Q: The target is an AsnC family transcriptional regulator from Ahrensia, possibly one domain of it: MQCVFVQIRCKPGTGYEVADEIAKREIHSELYSTSGDYDLLMKMYLAEDKDIGKFINDHVLDIKGIERTYTTLTFKAF

The starting binder is an antibody Fv, with its heavy chain (HC) and light chain (LC) each numbered sequentially: VH: EVQLVESGGGLVQPGGSLRLSCAASGFTFSSLEMHWVRQAPGKGLEWVGALYTLGSTSYNSNLKSRFTISRDTSKNTVYLQMNSLRAEDTAVYYCARRSPYYGGYYEEYWGQGTLVTVSS VL: DIQMTQSPSSLSASVGDRVTITCRASESISDYLSWYQQKPGKAPKLLIYNADTLQSGVPSRFSGSGSGTDFTLTISSLQPEDFATYYCKQHRNSTNTFGQGTKVEIK

Co-folded model of the target and the binder:
Amino acid sequence: MQCVFVQIRCKPGTGYEVADEIAKREIHSELYSTSGDYDLLMKMYLAEDKDIGKFINDHVLDIKGIERTYTTLTFKAF
Amino acid sequence: EVQLVESGGGLVQPGGSLRLSCAASGFTFSSLEMHWVRQAPGKGLEWVGALYTLGSTSYNSNLKSRFTISRDTSKNTVYLQMNSLRAEDTAVYYCARRSPYYGGYYEEYWGQGTLVTVSS
Amino acid sequence: DIQMTQSPSSLSASVGDRVTITCRASESISDYLSWYQQKPGKAPKLLIYNADTLQSGVPSRFSGSGSGTDFTLTISSLQPEDFATYYCKQHRNSTNTFGQGTKVEIK
Repeated sequence: MQCVFVQIRCKPGTGYEVADEIAKREIHSELYSTSGDYDLLMKMYLAEDKDIGKFINDHVLDIKGIERTYTTLTFKAF
Repeated sequence: EVQLVESGGGLVQPGGSLRLSCAASGFTFSSLEMHWVRQAPGKGLEWVGALYTLGSTSYNSNLKSRFTISRDTSKNTVYLQMNSLRAEDTAVYYCARRSPYYGGYYEEYWGQGTLVTVSS
Repeated sequence: DIQMTQSPSSLSASVGDRVTITCRASESISDYLSWYQQKPGKAPKLLIYNADTLQSGVPSRFSGSGSGTDFTLTISSLQPEDFATYYCKQHRNSTNTFGQGTKVEIK
């Protein structure tokens, strides 16, 4: 499994709706509201053979209320 | 070590009400997400509804008017309130939950089920 | 609610056979599809999620494919423990829907 972190910036007033949709889609391992330039931080896992960029485009970016995302790849958990 | 235990099943008259409980243990975190799934004797699986971690609910559209899912986080328990029961509601009722564990693998946990019989 | 139609409703097969079960959704569900196995008197067991991702501990003879409306579960070489009923389930929108099931029996 690949572990990635996705920071999600939401349109004003849509953060709760975006978080709820992520939960209903069951794509996250963990999901947090955060301070700063982004509103949500999502931890997710993908099978090693999956294209991360395509997955984000197909399963995250089509959620109403998302303005942009920032994806951080991981290489090793300590 | 996640465990789900349903309870509250039994015999009930048509038109009656019954509340099922799903008690959860072994969770690493405080959030509760729970699905209810039922299976009439000799029949297939039917999704009843779910309660999600943010407290929103979704229901099978045919059951939405009669069934309500709620939670008590202090008891780590999710409930299914069933009203205006009919003979076709006779089924084993399961609760189920998805939970991640080490390495990012998801595990899906199911209870043993509780039998609800709606009969005169 | 999105309708899920499984085919066939039942089949008979021998140990070693390749078995294929299909599900069709009434509208696109992308890859929000899971496959379950259920034996009599037991709760269902998740086999595959996201259409093609094998659940931990599930034998590699099980595979899933498809996206959109048409999905397939394949058992490459049927084993004695695989005689069971199989269900697909979609979770694209706010509701979930199971298919009606496919019973796999010994020939």

How does it sit?

A: All structures and outcomes here are computed from predictions of the binding interface, not measured. The second HC loop lies against the target helix spanning Y16 to K24, while HC H35 and HC R98 meet target E26. The LC loops reach target R25 and H59 and form salt bridges with target K50 and D62.

Q: LC Y32 rests against target R25 and H59, hydrogen-bonding to R25. Following Y to W at position 32, how does binding compare with the start?

A: It is predicted to bind better, and this variant becomes the baseline. Tryptophan touches both residues but hydrogen-bonds to H59, probably through its ring NH. LC D31 gains a salt bridge and LC N50 a backbone hydrogen bond, both with target K50, which may outweigh LC H91 losing its packing against target R25 and E26.

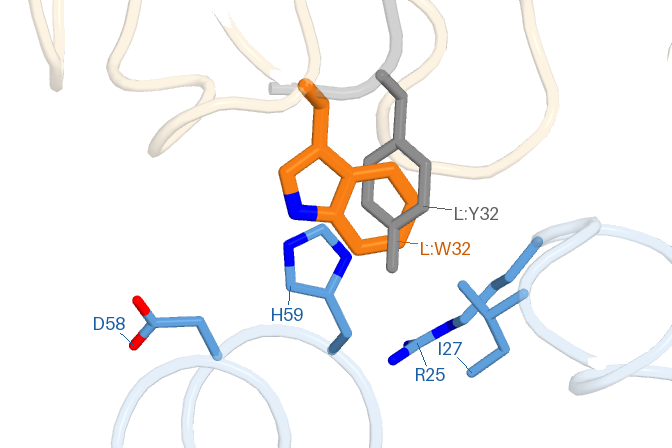
LC Y to W at position 32, with the old side chain gray, the new one orange, and target R25, I27, D58 and H59 blue. The close-ups each come from a single predicted structure, whose polar contacts are dashed; the description keeps to bonds found in a majority of the models.

Q: HC Y52 leans on target K24. What does Y to W at position 52 do to affinity?

A: It lowers predicted affinity. Tryptophan still touches K24, but both new links to target K50 disappear. The larger ring may shift how the whole Fv sits.

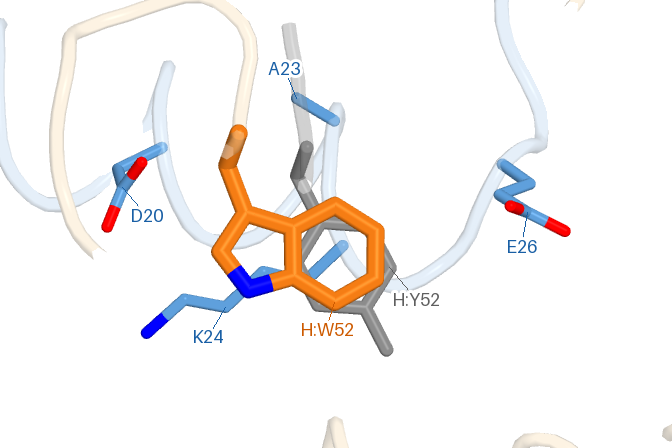
HC Y to W at position 52, with target D20, A23, K24 and E26.

Q: HC S56 hydrogen-bonds to target D20. Does S to E at position 56 improve binding?

A: No, predicted binding is far worse, and no reliable binding arrangement emerges. A likely cause is that a small hydrogen-bond donor gives way to a negative charge beside the acidic D20.

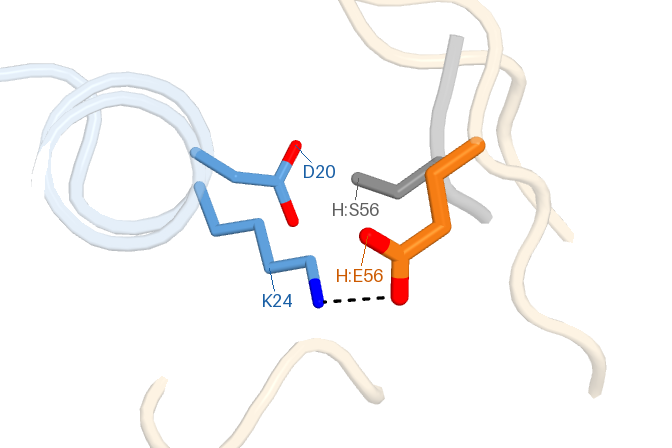
HC S to E at position 56, with target D20 and K24.

Q: LC D31 has that salt bridge to target K50 and a hydrogen bond to target H59. Does D to T at position 31 make the binder stickier?

A: No, less sticky in the prediction. Threonine keeps the H59 bond but, being neutral, cannot form the salt bridge, and LC N50 loses its bond too. The charge seems to matter.

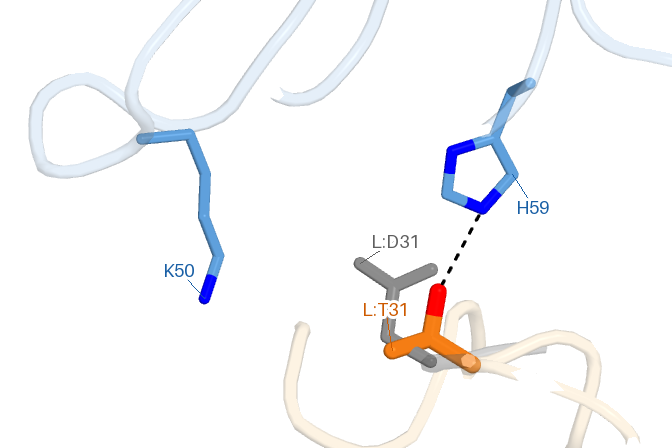
LC D to T at position 31, with target K50 and H59.

Q: LC S94 sits against target K24. Does S to K at position 94 reduce affinity?

A: Yes, computed affinity falls sharply. The new lysine finds no lasting partner, plausibly because K24 repels it. HC Y105 also leaves target M1, and the LC N50 bond is lost.

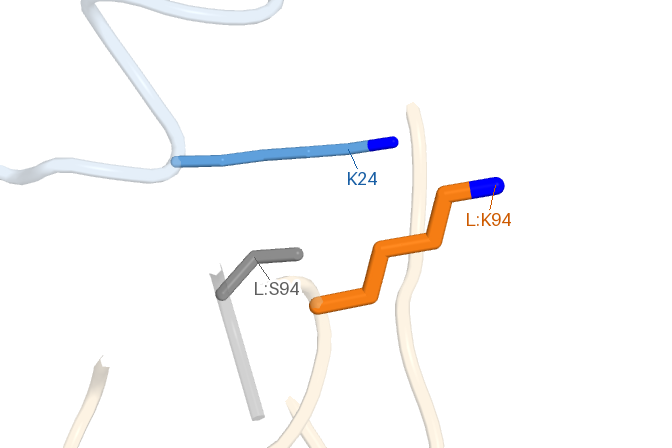
LC S to K at position 94, with target K24.

Q: LC Y49, in the framework, only grazes target M1. Is the variant with Y to E at position 49 stronger or weaker than the baseline?

A: Weaker, as modelled. Glutamate makes no stable contact, and the LC N50 bond goes, although LC W32 now touches target I27. So faint an original contact does not readily explain the drop.

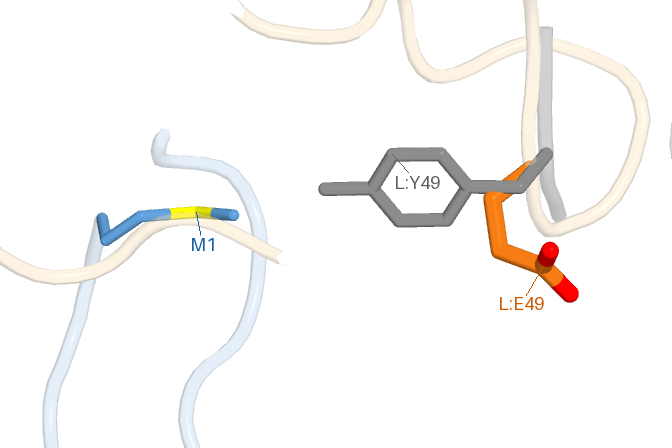
LC Y to E at position 49, with target M1.

Q: LC W32 lies against target R25 and H59, hydrogen-bonding to H59. Following W to F at position 32, how does binding compare with the baseline?

A: It is predicted to bind worse. Phenylalanine touches both residues but has no donor for H59. LC H91 regains its packing, LC N50 loses its bond, and LC R92 again nears the like-charged target R25. This resembles the tyrosine arrangement, suggesting that an aromatic ring alone cannot match tryptophan.

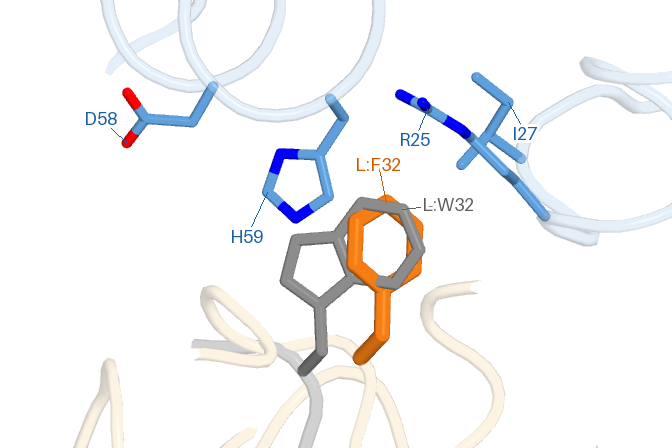
LC W to F at position 32, with target R25, I27, D58 and H59.

Q: HC T53 just brushes target A23 and H28. What does T to Q at position 53 do to affinity?

A: It raises predicted affinity, and the mutation joins LC W32 in the baseline. Glutamine hydrogen-bonds to H28, probably because its longer side chain spans a gap that threonine cannot. The gain comes despite HC Y105 losing contact with target M1.

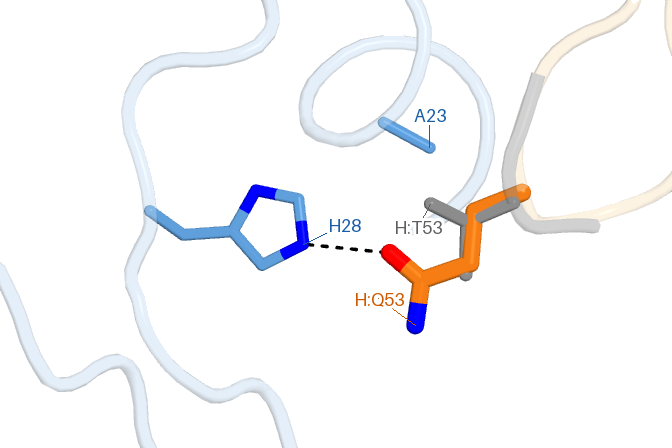
HC T to Q at position 53, with target A23 and H28.

Q: HC Y52 now covers target A23, K24 and E26. Does Y to L at position 52 improve binding?

A: No, binding is expected to be far worse, and the binder cannot be placed with confidence. Leucine is hydrophobic but may lack the broad, flat face needed to cover this patch.

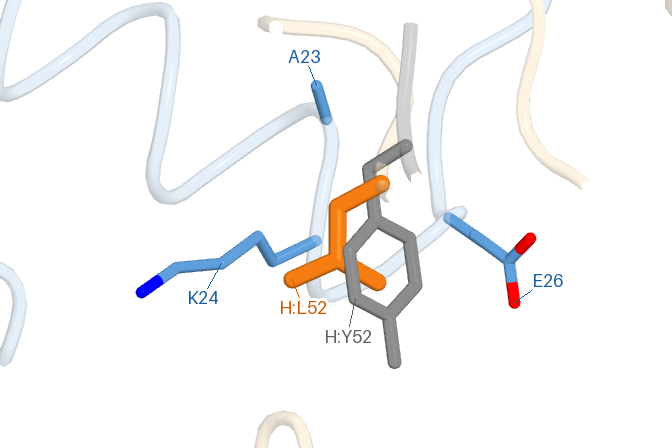
HC Y to L at position 52, overlaid on the earlier design's pose, with target A23, K24 and E26.

Q: At that same patch, does HC Y to E at position 52 make the binder stickier?

A: No, it is predicted to be far less sticky, again with no trustworthy placement. Glutamate removes the ring and may also be repelled by target E26, despite the nearby target K24.

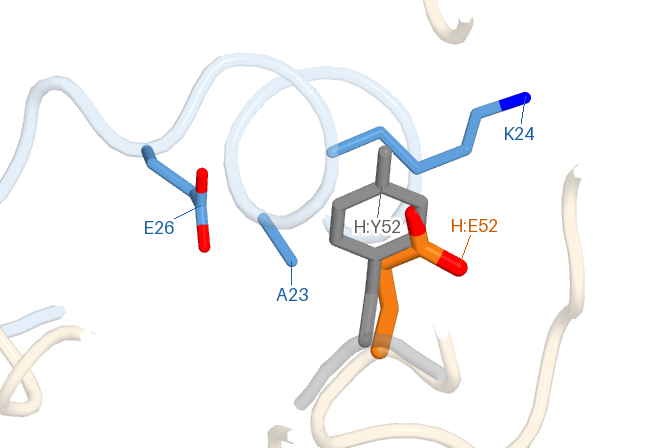
HC Y to E at position 52, overlaid on the earlier design's pose, with target A23, K24 and E26.

Q: LC D31 still links target K50 and H59. Does D to S at position 31 reduce affinity?

A: Yes, modelled affinity drops greatly. Like threonine, serine holds H59 while the salt bridge and LC N50 bond vanish, again implicating the missing charge. HC R98 gains a hydrogen bond to the backbone of target H28, which apparently cannot compensate.

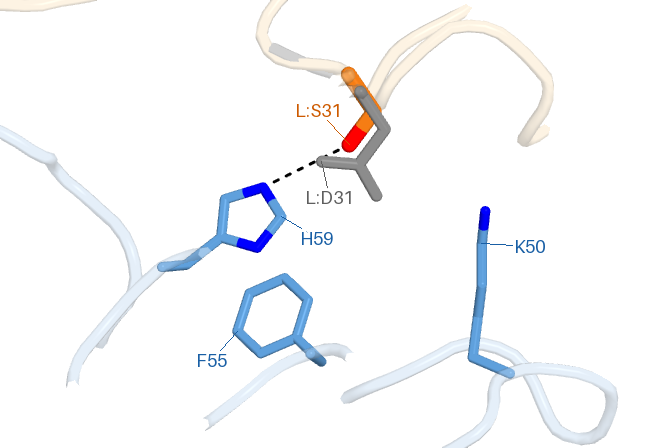
LC D to S at position 31, with target K50, F55 and H59.

Q: Replacing that same bridging aspartate, is LC D to F at position 31 a stronger or weaker binder than the baseline?

A: Far weaker by prediction, with a structure too uncertain for reading contacts. Phenylalanine offers neither a charge for target K50 nor a polar group for target H59, and its bulk may crowd the site.

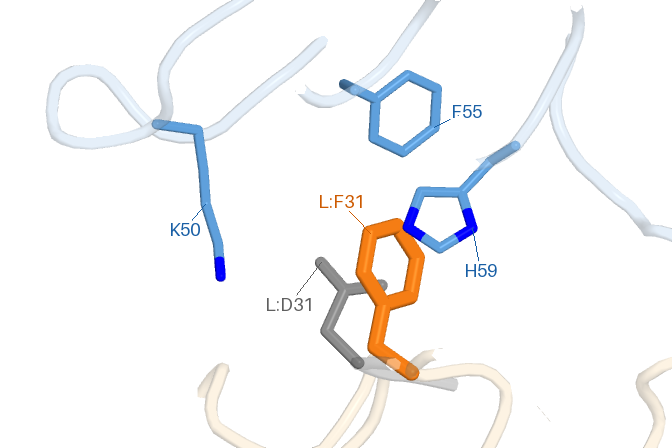
LC D to F at position 31, with target K50, F55 and H59.

Q: LC S30 scarcely reaches target D58. Following S to T at position 30, how does binding compare?

A: Predicted binding is comparable, and the baseline keeps serine. Threonine makes no persistent contact, so its extra methyl group probably matters little at this edge of the interface.

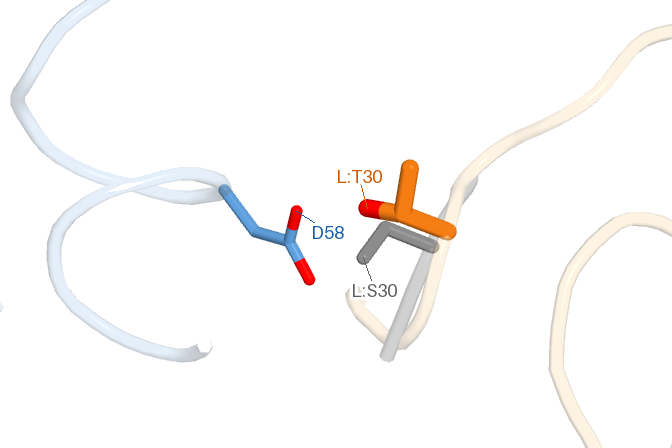
LC S to T at position 30, with target D58.

Q: HC H35 hydrogen-bonds to target E26. What does H to N at position 35 do to affinity?

A: It lowers computed affinity. Asparagine only skims E26, and HC Y52 loses its contact with that residue too. Asparagine can donate hydrogen bonds, but it is probably too short here.

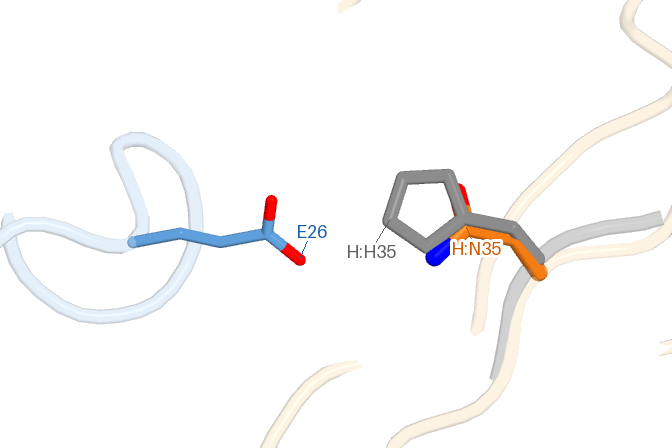
HC H to N at position 35, with target E26.

Q: With HC Q53 present, HC Y52 rests on target A23, K24 and E26. Does Y to W at position 52 improve binding in this setting?

A: No, predicted binding is worse here too. Tryptophan keeps K24 and E26 but loses A23, and LC D31 and LC N50 again lose their links to target K50. The repeat suggests that extra bulk here disturbs the other chain's fit.

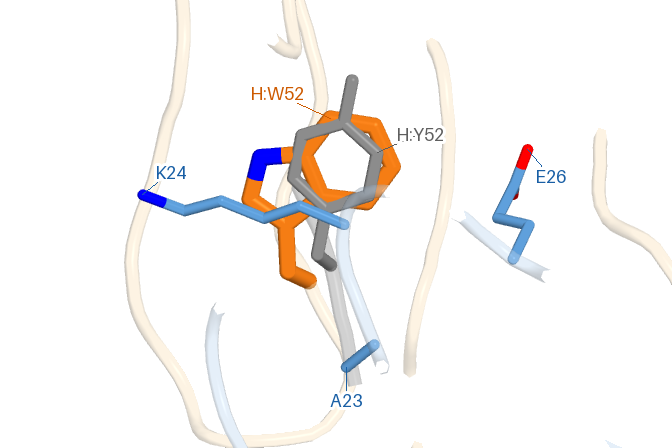
HC Y to W at position 52, with target A23, K24 and E26.

Q: HC L54 nestles against target Y16, A19 and D20, with a backbone hydrogen bond to Y16. Does L to V at position 54 make the binder stickier?

A: No, less sticky as modelled, although valine keeps all those contacts. Elsewhere, HC Y106 and LC H91 gain bonds to the target backbone, but HC Y52 leaves target E26 and the same two links to target K50 break. The shorter side chain may make the Fv settle differently against the helix.

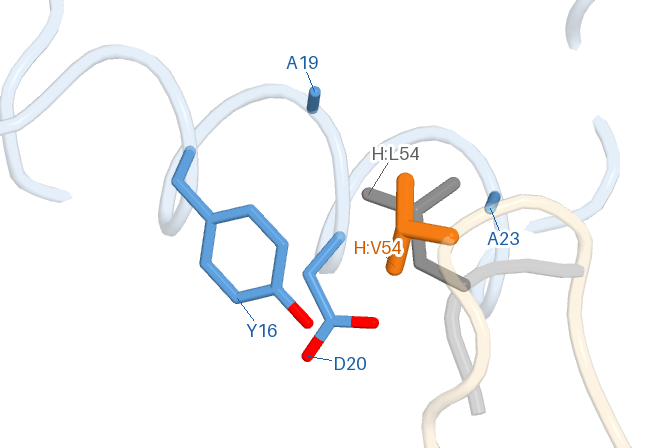
HC L to V at position 54, with target Y16, A19, D20 and A23.

Q: Which design is best overall?

A: The one combining LC Y to W at position 32 with HC T to Q at position 53: VH: EVQLVESGGGLVQPGGSLRLSCAASGFTFSSLEMHWVRQAPGKGLEWVGALYQLGSTSYNSNLKSRFTISRDTSKNTVYLQMNSLRAEDTAVYYCARRSPYYGGYYEEYWGQGTLVTVSS VL: DIQMTQSPSSLSASVGDRVTITCRASESISDWLSWYQQKPGKAPKLLIYNADTLQSGVPSRFSGSGSGTDFTLTISSLQPEDFATYYCKQHRNSTNTFGQGTKVEIK

It is predicted to bind far better than the start, with moderate confidence in the modelled interface.

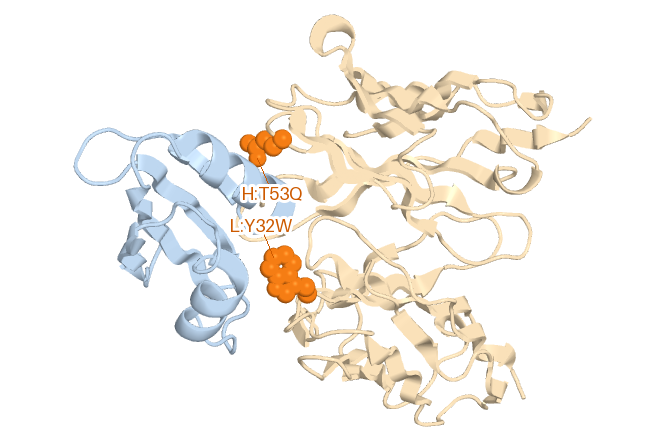
The whole final complex, with the target pale blue, the binder pale orange, and LC W32 and HC Q53 as orange spheres.

Q: What does this target want from a binder?

A: On the HC, the predictions favor L54 against the target helix, a small donor like S56 for target D20, and the Y52 ring across target A23, K24 and E26. They also favor polar side chains with enough reach: HC H35 for target E26 and HC Q53 for target H28.

On the LC, they favor W32 to cover target R25 and hydrogen-bond to target H59, and the negative charge of D31 for target K50. LC D52 and LC R92 add salt bridges to target K50 and D62, though no variant tests them.

They argue against placing like charges near target D20, K24 or E26, neutralizing LC D31, putting glutamate at LC position 49, enlarging or removing the HC Y52 ring, and shortening HC H35 or HC L54. Even a mutation that keeps its own contacts can lower predicted binding, so the links to target K50 are worth checking after any change.